Q: The target is the response regulatory domain of Candida albicans transcription factor SKN7: HVLLVEDDNVCIQLCRKFLVKYGCSVTVVTDGLNAISTVEHTKYDLVLMDIVMPNLDGATATSVIRSFDTKTPIIAMTGNIEDNDLVTYLQNGMSDILAKPFTKDDLYAILSKHL

The starting nanobody, numbered sequentially, is: QVQLQESGGGLVQAGGSLRLSCAASGNIDNIDYMGWYRQAPGKERELVASIFSRGSTNYADSVKGRFTISRDNAKNTVYLQMNSLKPEDTAVYYCAASRRVTGGAYFIGERGMDYWGQGTQVTVSS

Computed backbone of the complex, before any changes:
Amino acid sequence: HVLLVEDDNVCIQLCRKFLVKYGCSVTVVTDGLNAISTVEHTKYDLVLMDIVMPNLDGATATSVIRSFDTKTPIIAMTGNIEDNDLVTYLQNGMSDILAKPFTKDDLYAILSKHL
Amino acid sequence: QVQLQESGGGLVQAGGSLRLSCAASGNIDNIDYMGWYRQAPGKERELVASIFSRGSTNYADSVKGRFTISRDNAKNTVYLQMNSLKPEDTAVYYCAASRRVTGGAYFIGERGMDYWGQGTQVTVSS
């Protein structure tokens, strides 16, 4: 059971298709505040968290989630992959990183290590 | 494949220093990240320090200013210099590394590590 946190409908549809083909059941939320409340009330096996979102960015949402859930894998989806960005994501509690744009193979490599 | 061989652990008095080494061998061309983790009895394993392929470093808050991670690319070896050791640093220390298999998956967290050493005991006595 995977939570997909993403506000771009094209990305949502593509990512959902890849996840379903891998065998996942998928729940979608479209902002960081809803992501926090959803993880608080429902247990997921993995969270795919888009970093750049309009109301609350994914890195901030993740740091809030880690105050009550230290174990659920949370994967950052981001185009910002400089070394200092990667360090920041780790420090906010991200588990690993999926760089945008990503291929099916990139996504499945992440899934194989976290599911 | 890649093998990680740790050395340098032991018993030391509080305030002392140790230097851990992790020699990587095998097909190491695609190793992106290397780091040191530790696990004290009854506690979860935690990140201590990591070094990225481009040389950037990351440290746990509990060791900043006391520990230094470095890499010797000629020897494919990563070092952890541990100064001002405290009894709470007592743990088994593990070297870990991840390989980048695809261009878009960055394995920088503990679950993403592909290779682990056997562990070396560090004991800090008061």

A: Every structure and effect described here comes from a computed prediction of the interface, not from measurement.

Q: What do the binder edits D32F and N58Y do?

A: Predicted binding is about unchanged, so the start remains the running best. In CDR1, F32 reaches target L86, where the aspartate had no steady contact. In CDR2, Y58 lies against target V87, L90 and Q91 but loses the asparagine's hydrogen bond to Q91. Binder Y106 and I108 leave target L86, perhaps offsetting the additions.

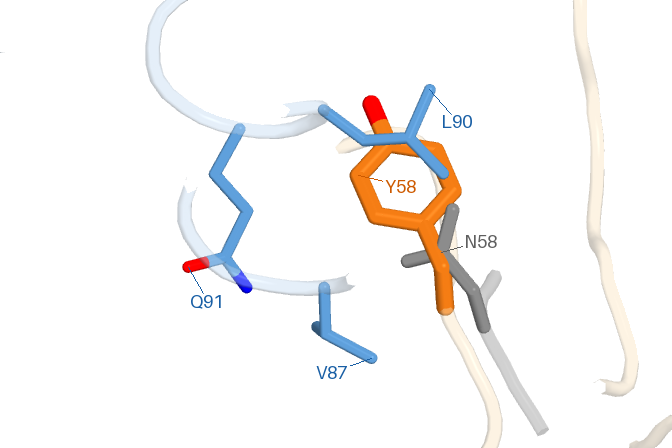
N58Y beside target V87, L90 and Q91, with the old side chain gray, the new one orange and target residues blue. Dashes in these pictures mark polar contacts in a single prediction; only those that persist from model to model count as bonds in the text.

Q: What about N58Y with G112S?

A: The predicted effect is neutral, and neither edit is kept. Y58 makes the same trade as before. In CDR3, S112 swaps a backbone hydrogen bond to target K113 for hydrogen bonds to target D96 and H114.

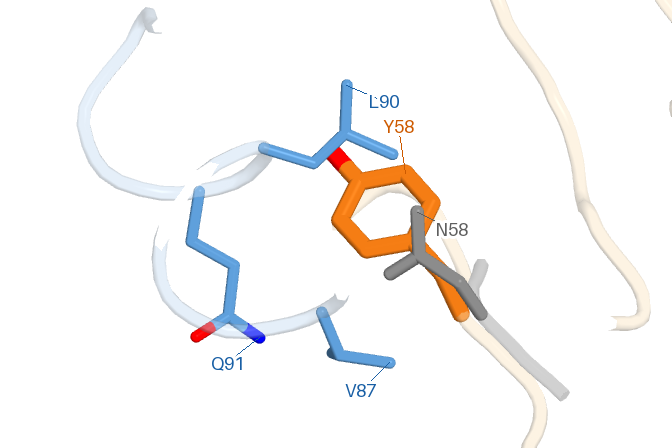
N58Y with target V87, L90 and Q91.

Q: And R99L with G109S?

A: This design is predicted to bind better and becomes the running best. In CDR3, S109 keeps glycine's backbone hydrogen bond to target D96, adds another through its hydroxyl and touches target S95. A hydroxyl suits a carboxylate partner, though R99L may contribute despite making no steady contact.

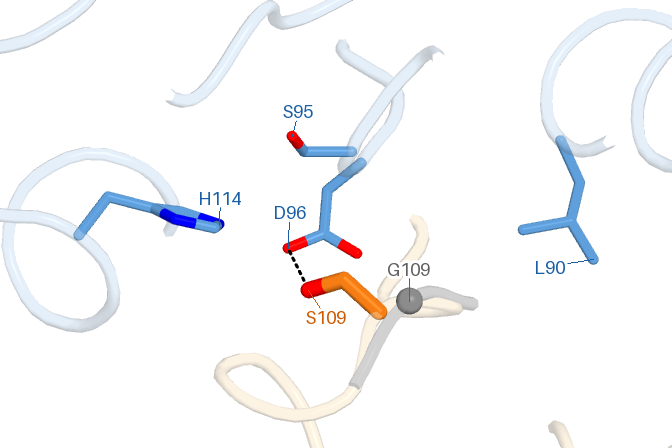
G109S among target L90, S95, D96 and H114.

Q: How do G55A and G112A fare on that background?

A: They bring a large predicted loss and are dropped. In CDR2, A55 loses glycine's backbone hydrogen bond to target D83, and binder S56 stops bonding to D83 too. A112 retains the backbone bond to target K113. CDR2 may need glycine's flexibility, but the edits are not separated.

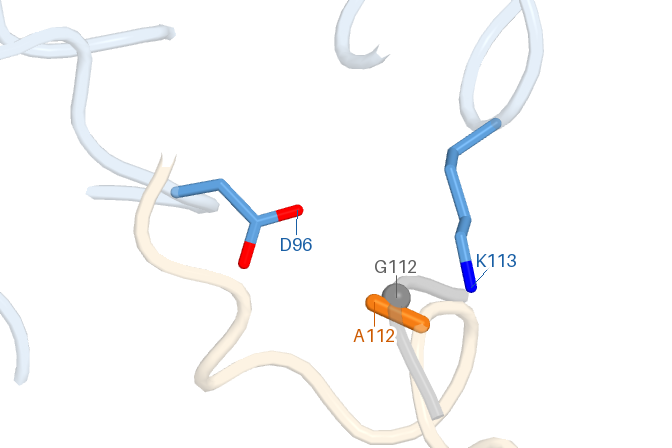
G112A near target D96 and K113.

Q: What if D32F and N58Y are made now?

A: The result is a predicted gain, and both join the running best. F32 again meets target L86, while Y58 rests against target L90 and Q91, giving up the hydrogen bond to Q91. Aromatic rings plausibly suit this leucine-bearing helix. The pair was neutral before R99L and G109S, so its value depends on the background.

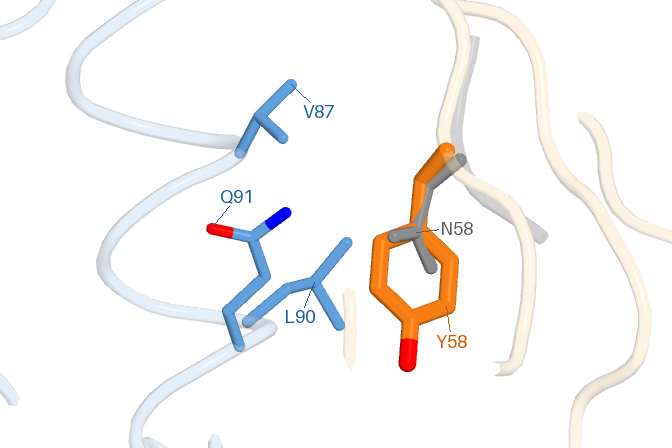
N58Y alongside target V87, L90 and Q91.

Q: What comes of M34V and V101T?

A: Predicted binding is stronger, making this the running best. Neither position, in CDR1 and CDR3 respectively, steadily touches the target before or after, and binder T102 loses its hydrogen bond to target D106. The contacts do not explain the gain.

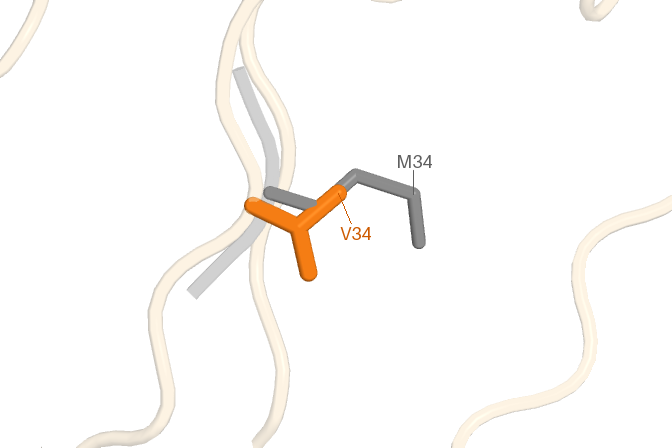
M34V, with no target residue close enough to draw.

Q: How about R54L and Y58I?

A: The design is predicted to bind far worse and is set aside. L54 still touches target D83, but lacks arginine's complementary charge. I58 contacts target V87 and L90 instead of L90 and Q91, and binder S56 loses hold of target D83. Either edit could disturb how CDR2 sits on this helix.

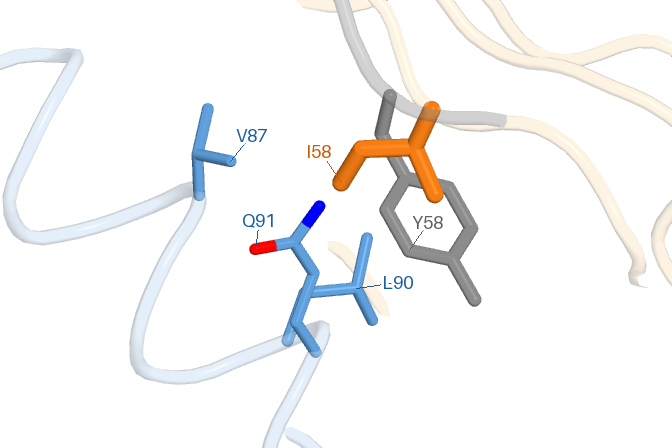
Y58I with target V87, L90 and Q91.

Q: And S109H with R111E, both in CDR3?

A: The predicted effect is strongly negative, so the running best stands. H109 preserves serine's hydrogen bonds to target S95 and D96 and reaches target H114. E111 gives up arginine's contact with H114 and only grazes target K113, while binder D114 loses its salt bridge to K113. Histidine's bulk or the charge reversal may unsettle the loop.

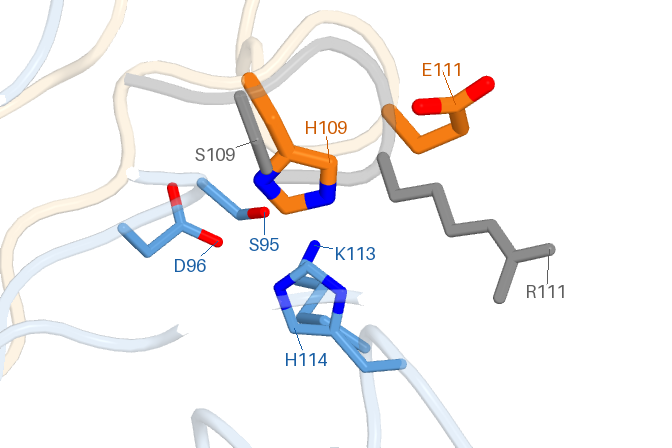
S109H and R111E near target S95, D96, K113 and H114.

Q: What happens with F52N and Y106F?

A: Predicted binding is much weaker, and neither is kept. In CDR2, the phenylalanine covered target L86 and V87, whereas N52 reaches only L86. In CDR3, F106 keeps the backbone bond to target I97 and contact with A99, but its other packing shifts from I97 to I81. A small polar residue probably covers the helix poorly, though the missing tyrosine hydroxyl may also matter.

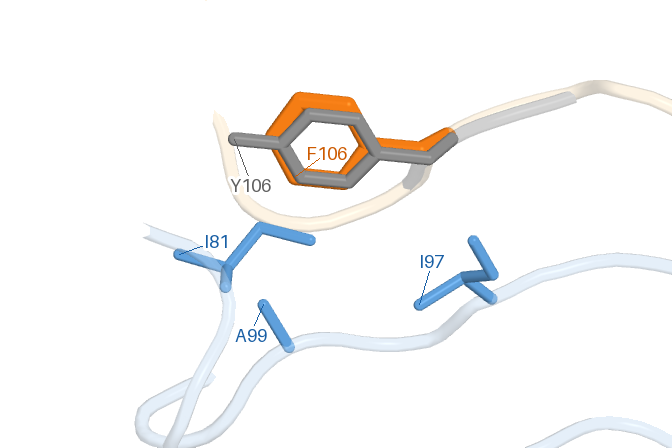
Y106F beside target I81, I97 and A99.

Q: What about R54L with G112F?

A: A large predicted loss leaves the running best unchanged. L54 gains a backbone hydrogen bond to target D83, and F112 leans on target K113 and H114, where glycine made little contact. However, binder F32 and Y33 lose target L86 and L90, and framework E44 loses its salt bridge to target K71. The additions may come at the cost of shifting the binder.

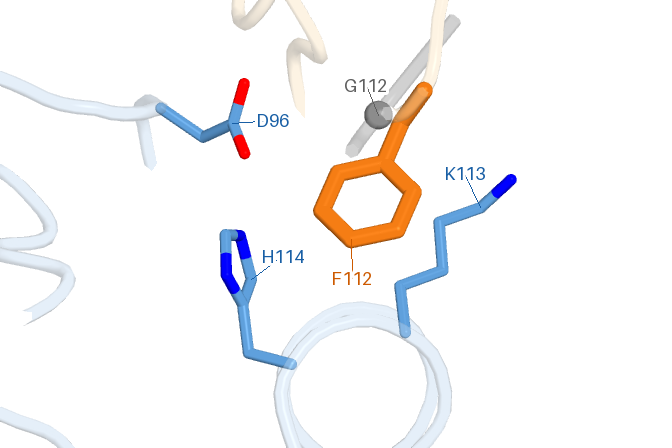
G112F near target D96, K113 and H114.

Q: And Y33R with I108L?

A: This design is predicted to bind much worse and is dropped. In CDR1, R33 loses tyrosine's contact with target L90, a nonpolar partner ill suited to a charge. In CDR3, L108 retains isoleucine's contacts, including target L90 and I97, and adds a backbone bond to target S95. Further along, binder R111 and D114 lose target H114 and K113, so either loop could be responsible.

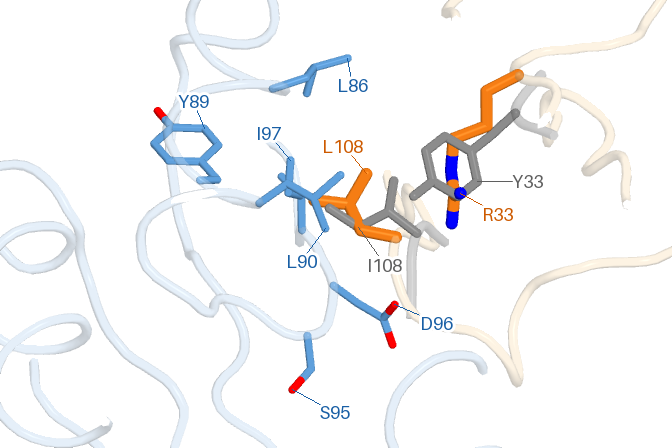
I108L and Y33R among target L86, Y89, L90, S95, D96 and I97.

Q: How do Y33L and Y58R compare?

A: Their predicted effect is sharply negative, and both are discarded. L33 also loses target L90, while R58 touches target L90 and Q91 as tyrosine did. Since neither a charged nor an aliphatic replacement at 33 holds that contact, the ring's shape may matter, though neither is tested alone.

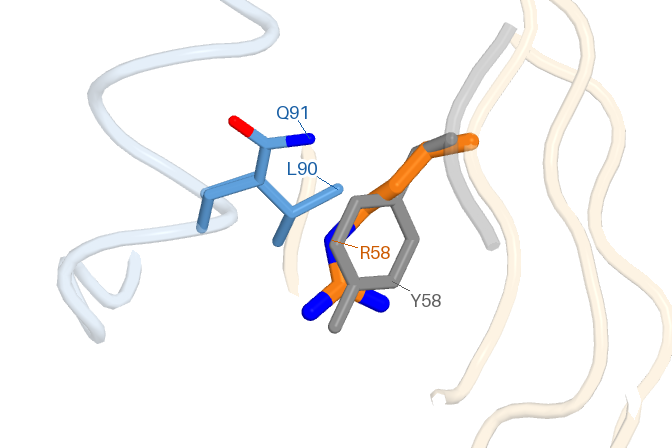
Y58R beside target L90 and Q91.

Q: What do A105K and I108N do in CDR3?

A: They give a large predicted loss and are not kept. Binder A105 sat against target I110, and binder I108 against target L90 and I97. The edited binder cannot be placed reliably, so its contacts are unknown. Charged or polar groups plausibly fit these hydrophobic spots badly.

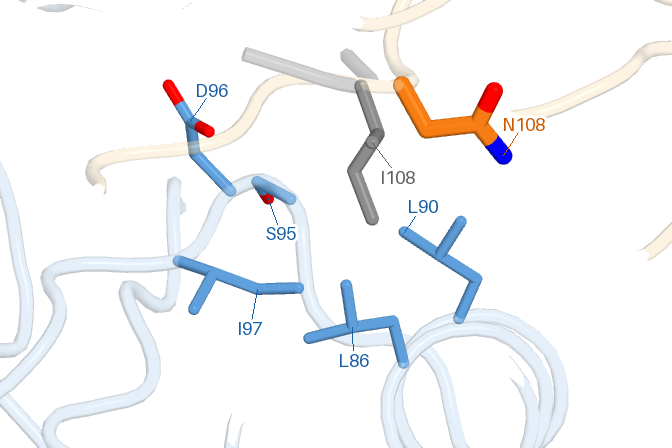
I108N with target L86, L90, S95, D96 and I97.

Q: And F52S with F107M?

A: Predicted binding is far weaker, so the running best stays. S52 exchanges coverage of target L86 and V87 for a hydrogen bond to target D83. In CDR3, M107 meets the same target residues as phenylalanine: D96, A109, I110 and K113. Binder Y33 and Y106 also lose packing, suggesting a looser fit without the two rings.

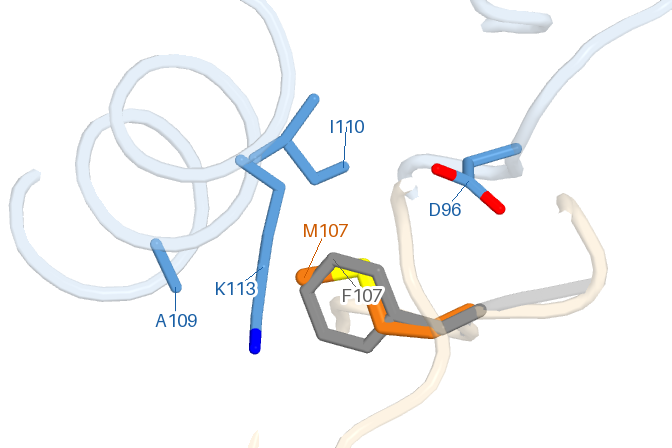
F107M among target D96, A109, I110 and K113.

Q: What about F52H and D114I?

A: The design is predicted to bind far worse and is not adopted. H52 keeps target L86 but loses V87, and I114 in CDR3 cannot form aspartate's salt bridge to target K113. Reduced hydrophobic cover and the missing charge pair could each contribute.

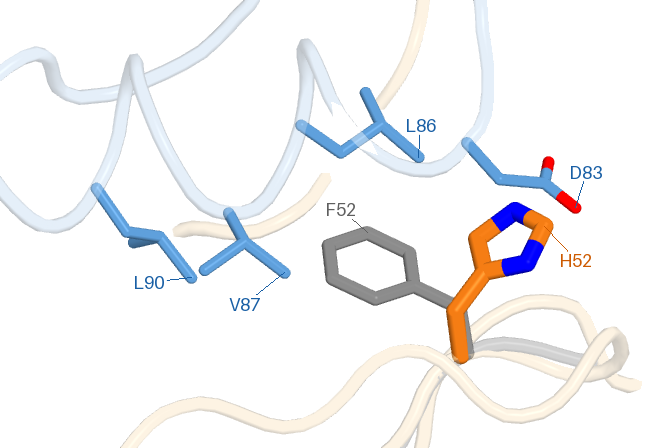
F52H near target D83, L86, V87 and L90.

Q: Which design is best overall?

A: The one carrying D32F, M34V, N58Y, R99L, V101T and G109S. It is predicted to bind far better than the start, with moderate confidence in the modelled interface: QVQLQESGGGLVQAGGSLRLSCAASGNIDNIFYVGWYRQAPGKERELVASIFSRGSTYYADSVKGRFTISRDNAKNTVYLQMNSLKPEDTAVYYCAASLRTTGGAYFISERGMDYWGQGTQVTVSS

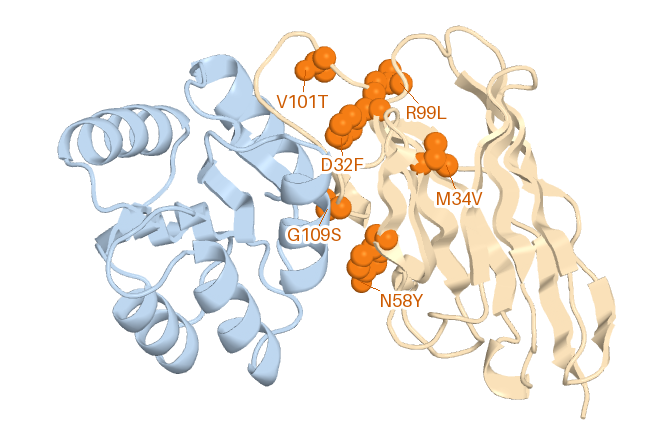
The final complex, with the target pale blue, the binder pale orange and side chains changed from the start as orange spheres.

Q: What does this target want from a binder?

A: The predictions favor aromatic residues at binder 32, 33, 52 and 58, covering target L86, V87, L90 and Q91, with binder R54, G55 and S56 retained near target D83.

They also favor a CDR3 whose backbone bonds to target S95, D96, I97 and A99. Binder A105, Y106, F107 and I108 supply hydrophobic packing, S109 offers a small hydroxyl to target D96, R111 meets target H114, and acidic D114 pairs with target K113.

Because edits come in pairs, individual preferences are inferences. Still, the predictions argue against polar replacements at binder 52, 105 and 108, removing the rings at 33 and 58, reversing the charge at 111, and adding bulk at 55, 109 or 112, even where it creates new contacts.